# Fitting a Minibinder to a Stenotrophomonas Endonuclease

Our target is an endonuclease from Stenotrophomonas, or possibly one domain of it.

Here is its sequence: MAVYVVTWNLNREVNYASKRTAFLNHLNRHDNTADPNLETVRWISTNLSADALCEDLKLRIDANDAIFVARLANGSYSGFMRPATATWIAQRL

The site combines a strand, Y77 to M81, with a helix presenting P83, A86, T87, A90 and Q91. Loop residues N37, N74, G75, S76 and R82 lie around them.

We start from this 88-residue minibinder: QKKDKLYKLPKLKNPSELALDILEFVVKEQAEISKELGVPDDGNIFFKHGEKEFEITLVAKDEKELKVMEKLYKKVKKFIKEKIKELN

In silico complex, binder last:
């Protein structure tokens, strides 16, 4: 199991609201958490590699959008965020 | 001019098991204190999860958070000191 930080940008197009809903519904199939103060960020816990996770999430974005996936490691992250978010991450590393 | 007040907690060395216990304690106690005082439970913490150290700093950004964080700081500091003592 690994914990990834995932961030994205969905371009504001005519169908933005439905695209955002579809993307988040797909992302929410993974064990994940959000922080309310980091609007385009999720942490995902999964057995997938970074490449496989990125390919899975790309199914719900298009050429105008962006996504980035990075694996977290102990000893290599800091934050200013909700304690619950920090705890979720620490529980799954 | 008001400035954020910082409450730096004792630093842990090699903290992997204790870090989770401390974070869980912070979440539980912050929720309880915030409910007791009628203040939203939406504050942030600074944390450093390093290879050989773990450290939390509580932050109070306004007067409502001051009361919450002072109380939380006392409880979490005591919890950490007790856990460090148990490692001796």
């Amino acid at each position: 199991m690994a914990v990834y930080v995932v961030t994205w940008n969905l371009n504001r197009e005519v169908n933005y609201a439905s695209k955002r809903t579809a993307f988040l519904n797909h992302l929410n199939r993974h064990d994940n958490t959000a922080d309310p103060n980091l609007e385009t960020v999720r942490w995902i816990s999964t057995n997938l590699s970074a490449d496989a996770l990125c390919e899975d999430l790309k199914l719900r974005i298009d050429a105008n959008d962006a996504i980035f996936v990075a694996r977290l490691a102990n000893g290599s992250y800091s934050g200013f965020m909700r304690p619950a978010t920090a705890t979720w991450i620490a529980q799954r590393l | 001019q008001k400035k954020d007040k910082l409450y730096k907690l004792p630093k842990l060395k090699n903290p992997s098991e204790l870090a989770l216990d401390i974070l869980e304690f912070v979440v539980k106690e912050q929720a309880e204190i915030s409910k007791e005082l009628g203040v939203p439970d939406d504050g942030n913490i600074f944390f450093k999860h390093g290879e050989k150290e773990f450290e939390i700093t509580l932050v109070a950004k306004d007067e409502k958070e001051l009361k919450v964080m002072e109380k939380l700081y006392k409880k979490v500091k005591k919890f950490i000191k007790e856990k460090i003592k148990e490692l001796n």

Its first helix lies against the target's helix, and its second strand pairs with the target's strand. Everything we will see, structures and binding effects alike, is computed rather than measured. Each variant is made from, and compared with, the best design so far, which I call the incumbent. Mutations are always in the binder.

## The second strand and its flanking loops

We begin with D to P at position 42 and N to P at position 44. Predicted affinity for the target: essentially unchanged. In this binder loop, D42 makes a backbone hydrogen bond to the target's R82, while N44 bonds to N37 and the R82 backbone. The prolines give these up, though P44 still rests against F80 and M81. Those polar contacts seem dispensable.

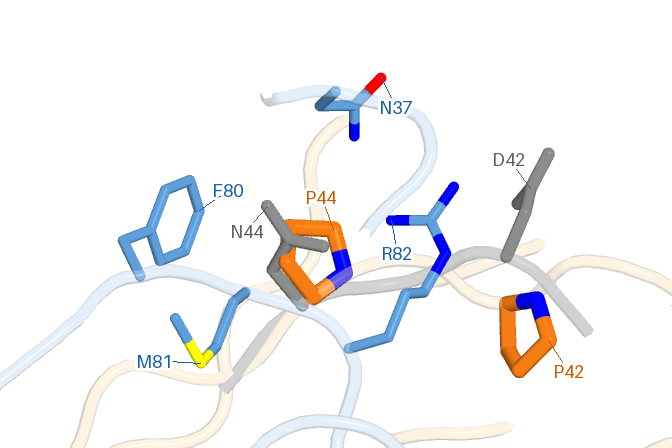
D to P at 42 and N to P at 44 near target N37, F80, M81 and R82, with old side chains gray, new ones orange and target residues blue. The close-ups each come from a single predicted structure, whose polar contacts are dashed; the text goes by what most predictions agree on, which may be fewer bonds.

Under N to P at position 44 alone, modelled affinity holds steady. Again the asparagine's hydrogen bonds go, and contact with F80 and M81 stays. Elsewhere, binder D42 settles against R82 and binder H49 loses its backbone bond to G75.

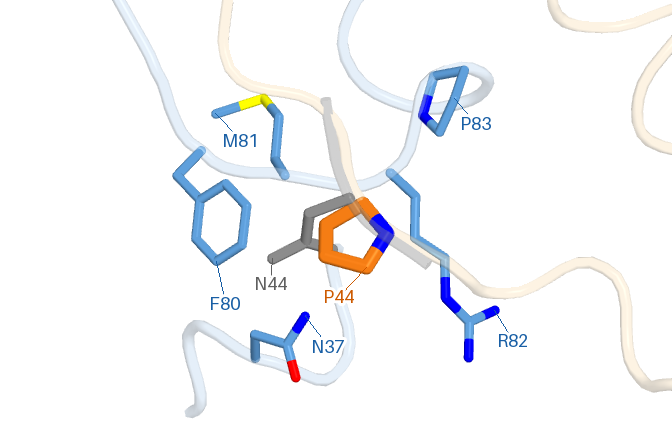
N to P at 44, with target N37, F80, M81 and R82.

Take I to V at position 45 with E to L at position 51, and the predicted consequence for complex formation is no real difference. Valine, like isoleucine, is branched and suits a strand, and it keeps the backbone pairing with M81 and the contact with P83. In the loop, leucine meets target G75 as glutamate does.

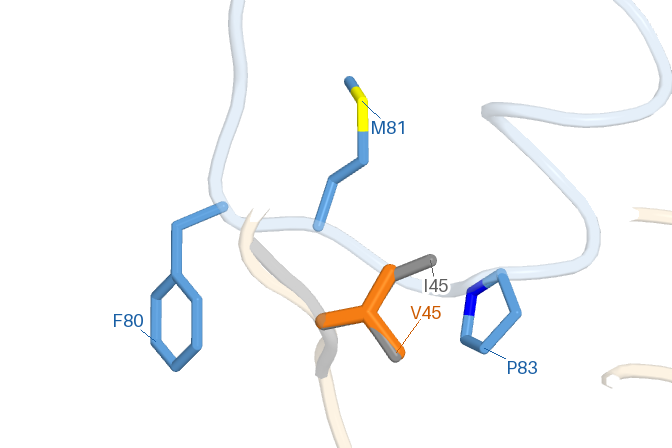
I to V at 45, with target F80, M81 and P83.

After H to L at position 49, expected affinity is about the same. Histidine, on the binder's strand, pairs its backbone with G75 and Y77 and makes a further hydrogen bond to Y77. Leucine cannot make that extra bond, but it still lies against Y77 and pairs with S76 and Y77. Binder K48 gains contact with S78 as E51 leaves G75.

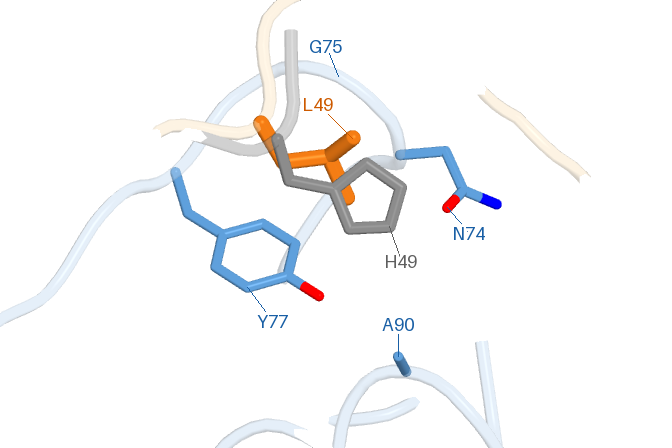
H to L at 49, with target N74, G75 and Y77.

Under G to A at position 50, computed affinity stays level. This loop glycine only grazes target G75. Alanine brushes Y77 too, while binder E51 slips off G75. The starting design remains our incumbent.

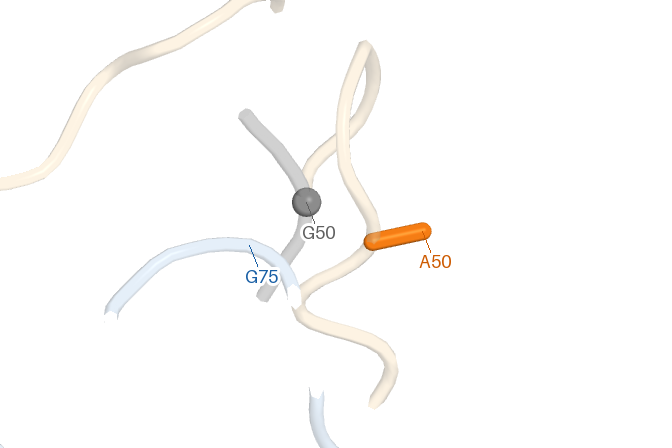
G to A at 50, beside target G75.

Now I to K at position 45 with F to Y at position 46: a predicted loss. The original residues sit in the paired strand, against target P83 and F80 respectively, and the variant cannot be placed on the target with confidence. A charge and a hydroxyl may be unwelcome on this nonpolar patch, but we cannot separate their effects.

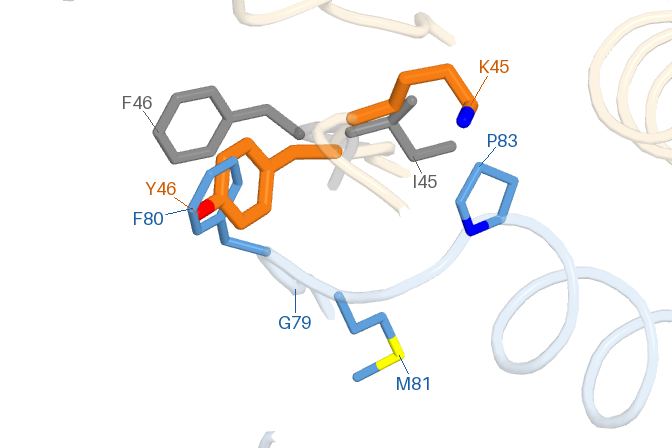
I to K at 45 and F to Y at 46, laid onto the earlier design's pose, with target G79, F80, M81 and P83.

Predicted affinity after H to N at position 49: greatly improved. Asparagine keeps histidine's contact and hydrogen bond with Y77, adds side-chain bonds to N74 and the G75 backbone, and pairs its own backbone with S76 and Y77. My inference is that a compact polar group fits this target loop better than a ring does. This variant becomes the incumbent.

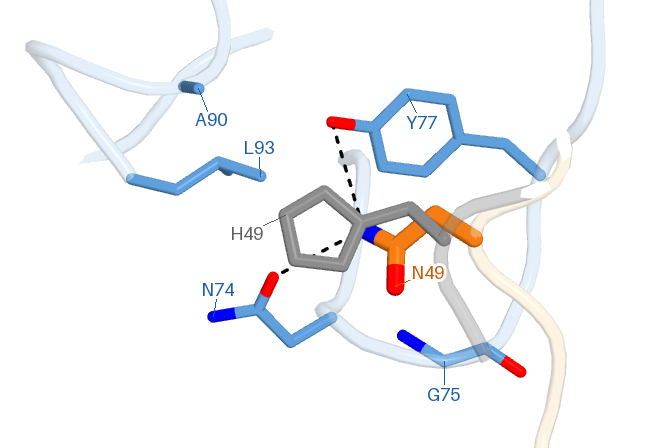
H to N at 49, with target N74, G75 and Y77.

## The helix at position 20

Under L to H at position 20, modelled affinity goes down. Both side chains reach from the binder's helix to target A90 and Q91, and binder N49 even gains a backbone bond to G75. The contacts alone do not explain the drop, though a polar ring may be a poor partner for the methyl group of A90.

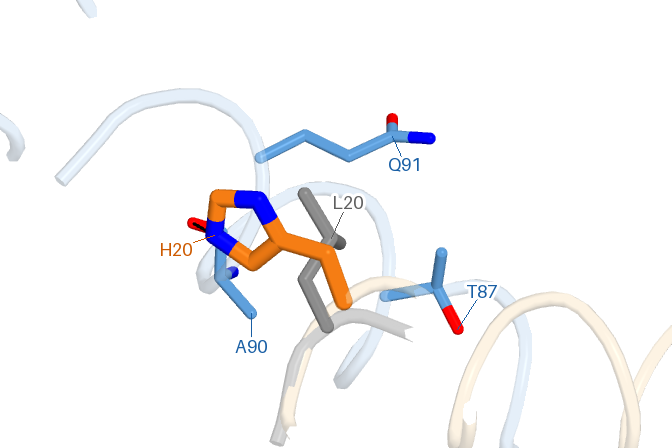
L to H at 20, with target T87, A90 and Q91.

Combine L to P at position 20 with N to H at position 49, and we get a large predicted loss. Leucine's contact with A90 and Q91 and asparagine's network at the target loop give way to an arrangement too uncertain to interpret. Reversing the earlier gain should be costly by itself, and proline may also distort the helix.

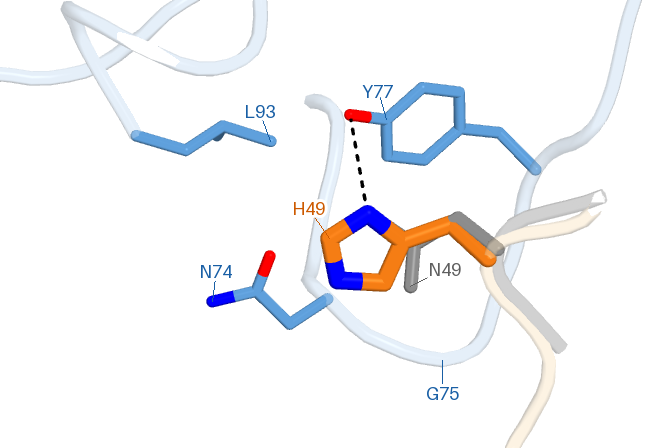
N to H at 49, with target N74, G75, Y77 and L93.

## Along the paired strands

After N to Y at position 49 and E to S at position 51, expected affinity is reduced. Serine preserves the backbone bond that E51 now makes with G75. Tyrosine keeps the strand pairing and leans on G75 and Y77, but loses asparagine's side-chain hydrogen bonds. That makes position 49 the likelier cause, though it is not isolated.

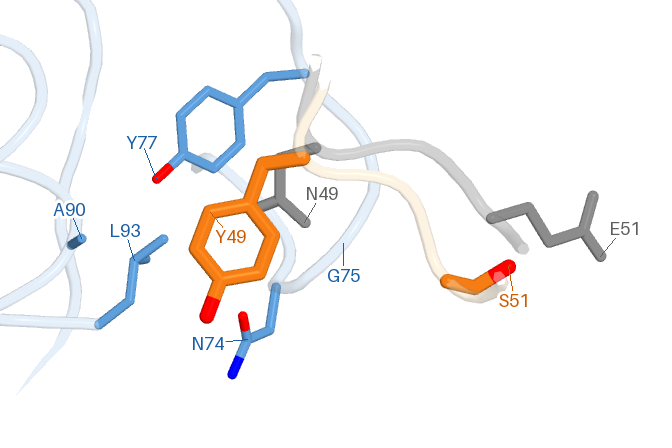
N to Y at 49 and E to S at 51, with target N74, G75 and Y77.

Under I to V at position 45 and G to S at position 50, computed affinity falls sharply. Valine retains the contacts with M81 and P83, and serine, like glycine, only skims G75 and Y77. Binder N49, however, loses its side-chain bond to Y77. Since valine was tolerated in an earlier variant, serine may be disturbing the loop, but the contacts leave this unsettled.

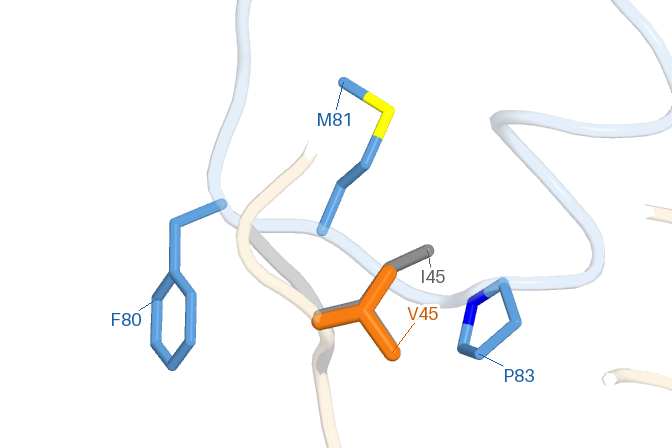
I to V at 45, against target F80, M81 and P83.

Next, N to M at position 44 with E to P at position 51: a predicted gain. Methionine gives up asparagine's bond to the R82 backbone and lies across N37, F80 and M81, where a flexible nonpolar chain plausibly fits well. Proline loses the backbone bond to G75 and hardly reaches it, but may stiffen the binder's loop. Either could be responsible, and both enter the incumbent.

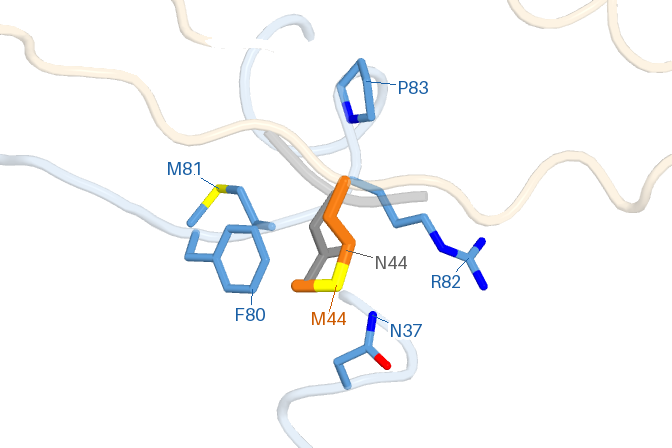
N to M at 44, with target N37, F80, M81 and R82.

## Helix against helix

Predicted affinity after E to T at position 24: reduced. Glutamate extends from the binder's helix to hydrogen-bond with target Q91. The shorter threonine loses that bond and just brushes T87, which suggests this position needs enough reach to meet Q91.

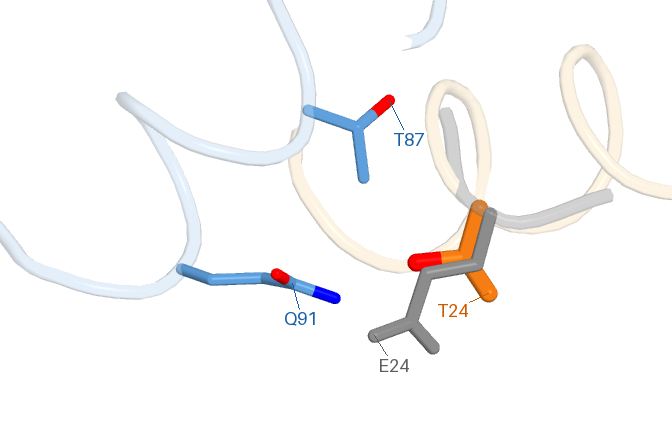
E to T at 24, with target T87 and Q91.

Under L to V at position 20 and V to I at position 26, modelled affinity goes up. The partners stay the same: A90 and Q91 for position 20, P83 for position 26. One nonpolar side chain shrinks and the other grows, perhaps letting the helices fit more snugly. We cannot divide the credit, and we carry both forward.

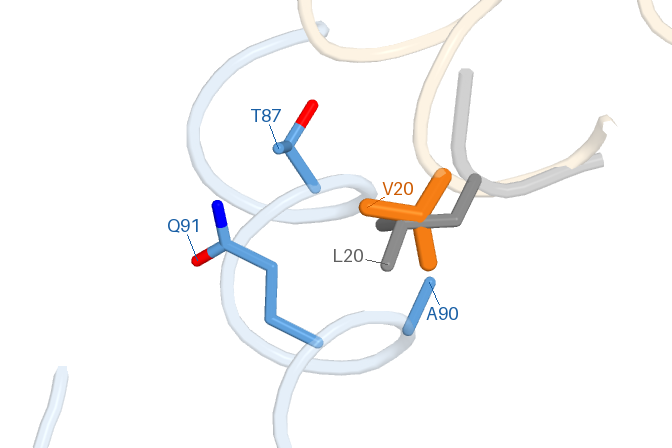
L to V at 20, with target T87, A90 and Q91.

## The ends of the paired strand

Now N to S at position 49, with no clear difference in predicted binding. Serine drops asparagine's side-chain bonds to N74 and Y77, yet keeps the bond to the G75 backbone and pairs along G75, S76 and Y77. So we should refine our reading: small size and a bond to that backbone may matter more than asparagine's full network. The incumbent keeps N49.

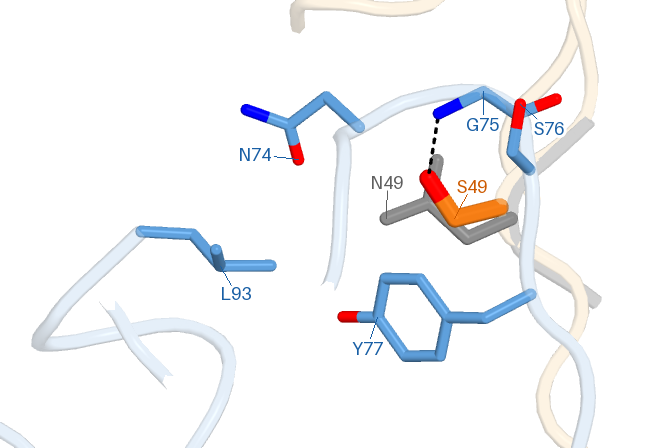
N to S at 49, with target N74, G75, S76 and Y77.

After M to F at position 44 and K to A at position 48, expected affinity is much reduced. Phenylalanine meets N37, F80 and M81 as methionine does, and alanine, like lysine, stays at the fringe of Y77 and S78. Binder N49 loses its side-chain bond to Y77, but serine just managed without that. A rigid ring may crowd position 44, although the contacts offer no clear explanation.

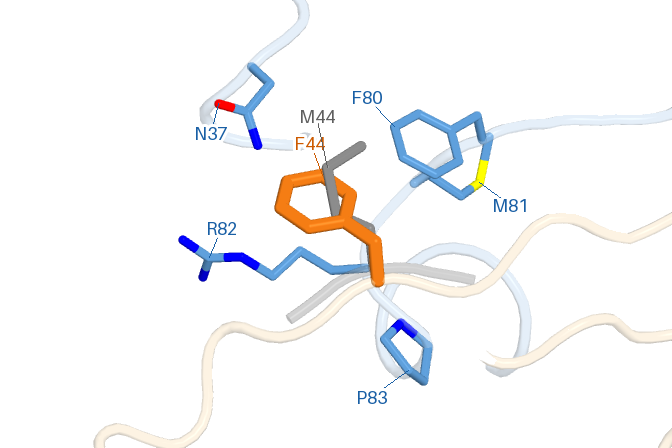
M to F at 44, with target N37, F80, M81 and R82.

## The helix opposite P83 and Q91

Under E to N at position 24 and I to A at position 26, computed affinity drops steeply. Asparagine keeps the hydrogen bond to Q91, whereas alanine loses isoleucine's steady contact with P83. Uncovering that nonpolar ring is the likelier cause, though the change at position 24 may contribute.

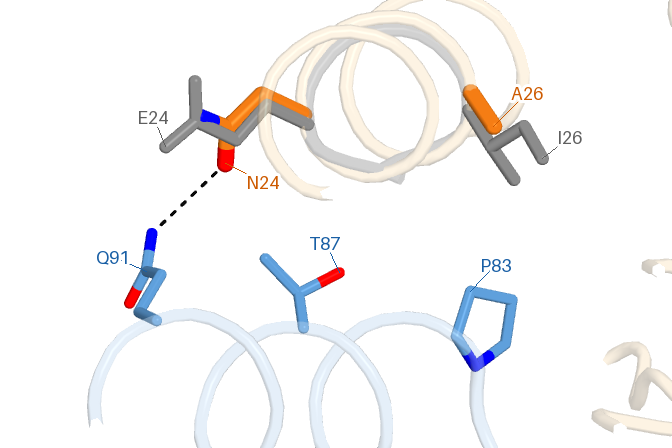
E to N at 24 and I to A at 26, with target P83, T87 and Q91.

## What this target wants

The best design overall carries L to V at 20, V to I at 26, N to M at 44, H to N at 49 and E to P at 51. Its modelled interface is confident, and its predicted binding is far better than at the start.

Here is its sequence: QKKDKLYKLPKLKNPSELAVDILEFIVKEQAEISKELGVPDDGMIFFKNGPKEFEITLVAKDEKELKVMEKLYKKVKKFIKEKIKELN

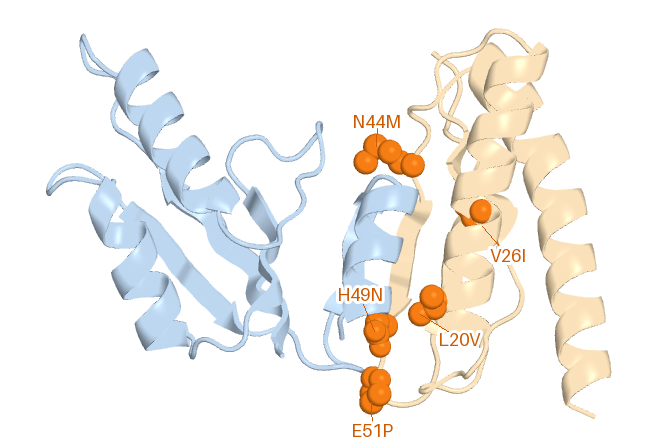
The final complex, with the target pale blue, the binder pale orange and side chains that differ from the start as orange spheres.

The predictions favor a binder strand that pairs with the target's, through I45 at M81, F47 at G79 and N49 at S76 and Y77. Position 49 does best with a small polar side chain, asparagine or serine, able to bond to the G75 backbone. Around target F80, the favored design is largely nonpolar, with flexible M44 joined by F46 and V59.

On the binder's helix, the predictions favor nonpolar side chains: V20 at A90, L23 at A86 and T87, and I26 and V27 over P83. Position 24 needs a polar group that reaches Q91.

They argue against histidine at 20, threonine at 24, and bulky rings or leucine in place of the small polar residue at 49. With less certainty, since these came in pairs, avoid proline at 20, alanine at 26, phenylalanine at 44 with alanine at 48, added polarity at 45 and 46, and serine at 50.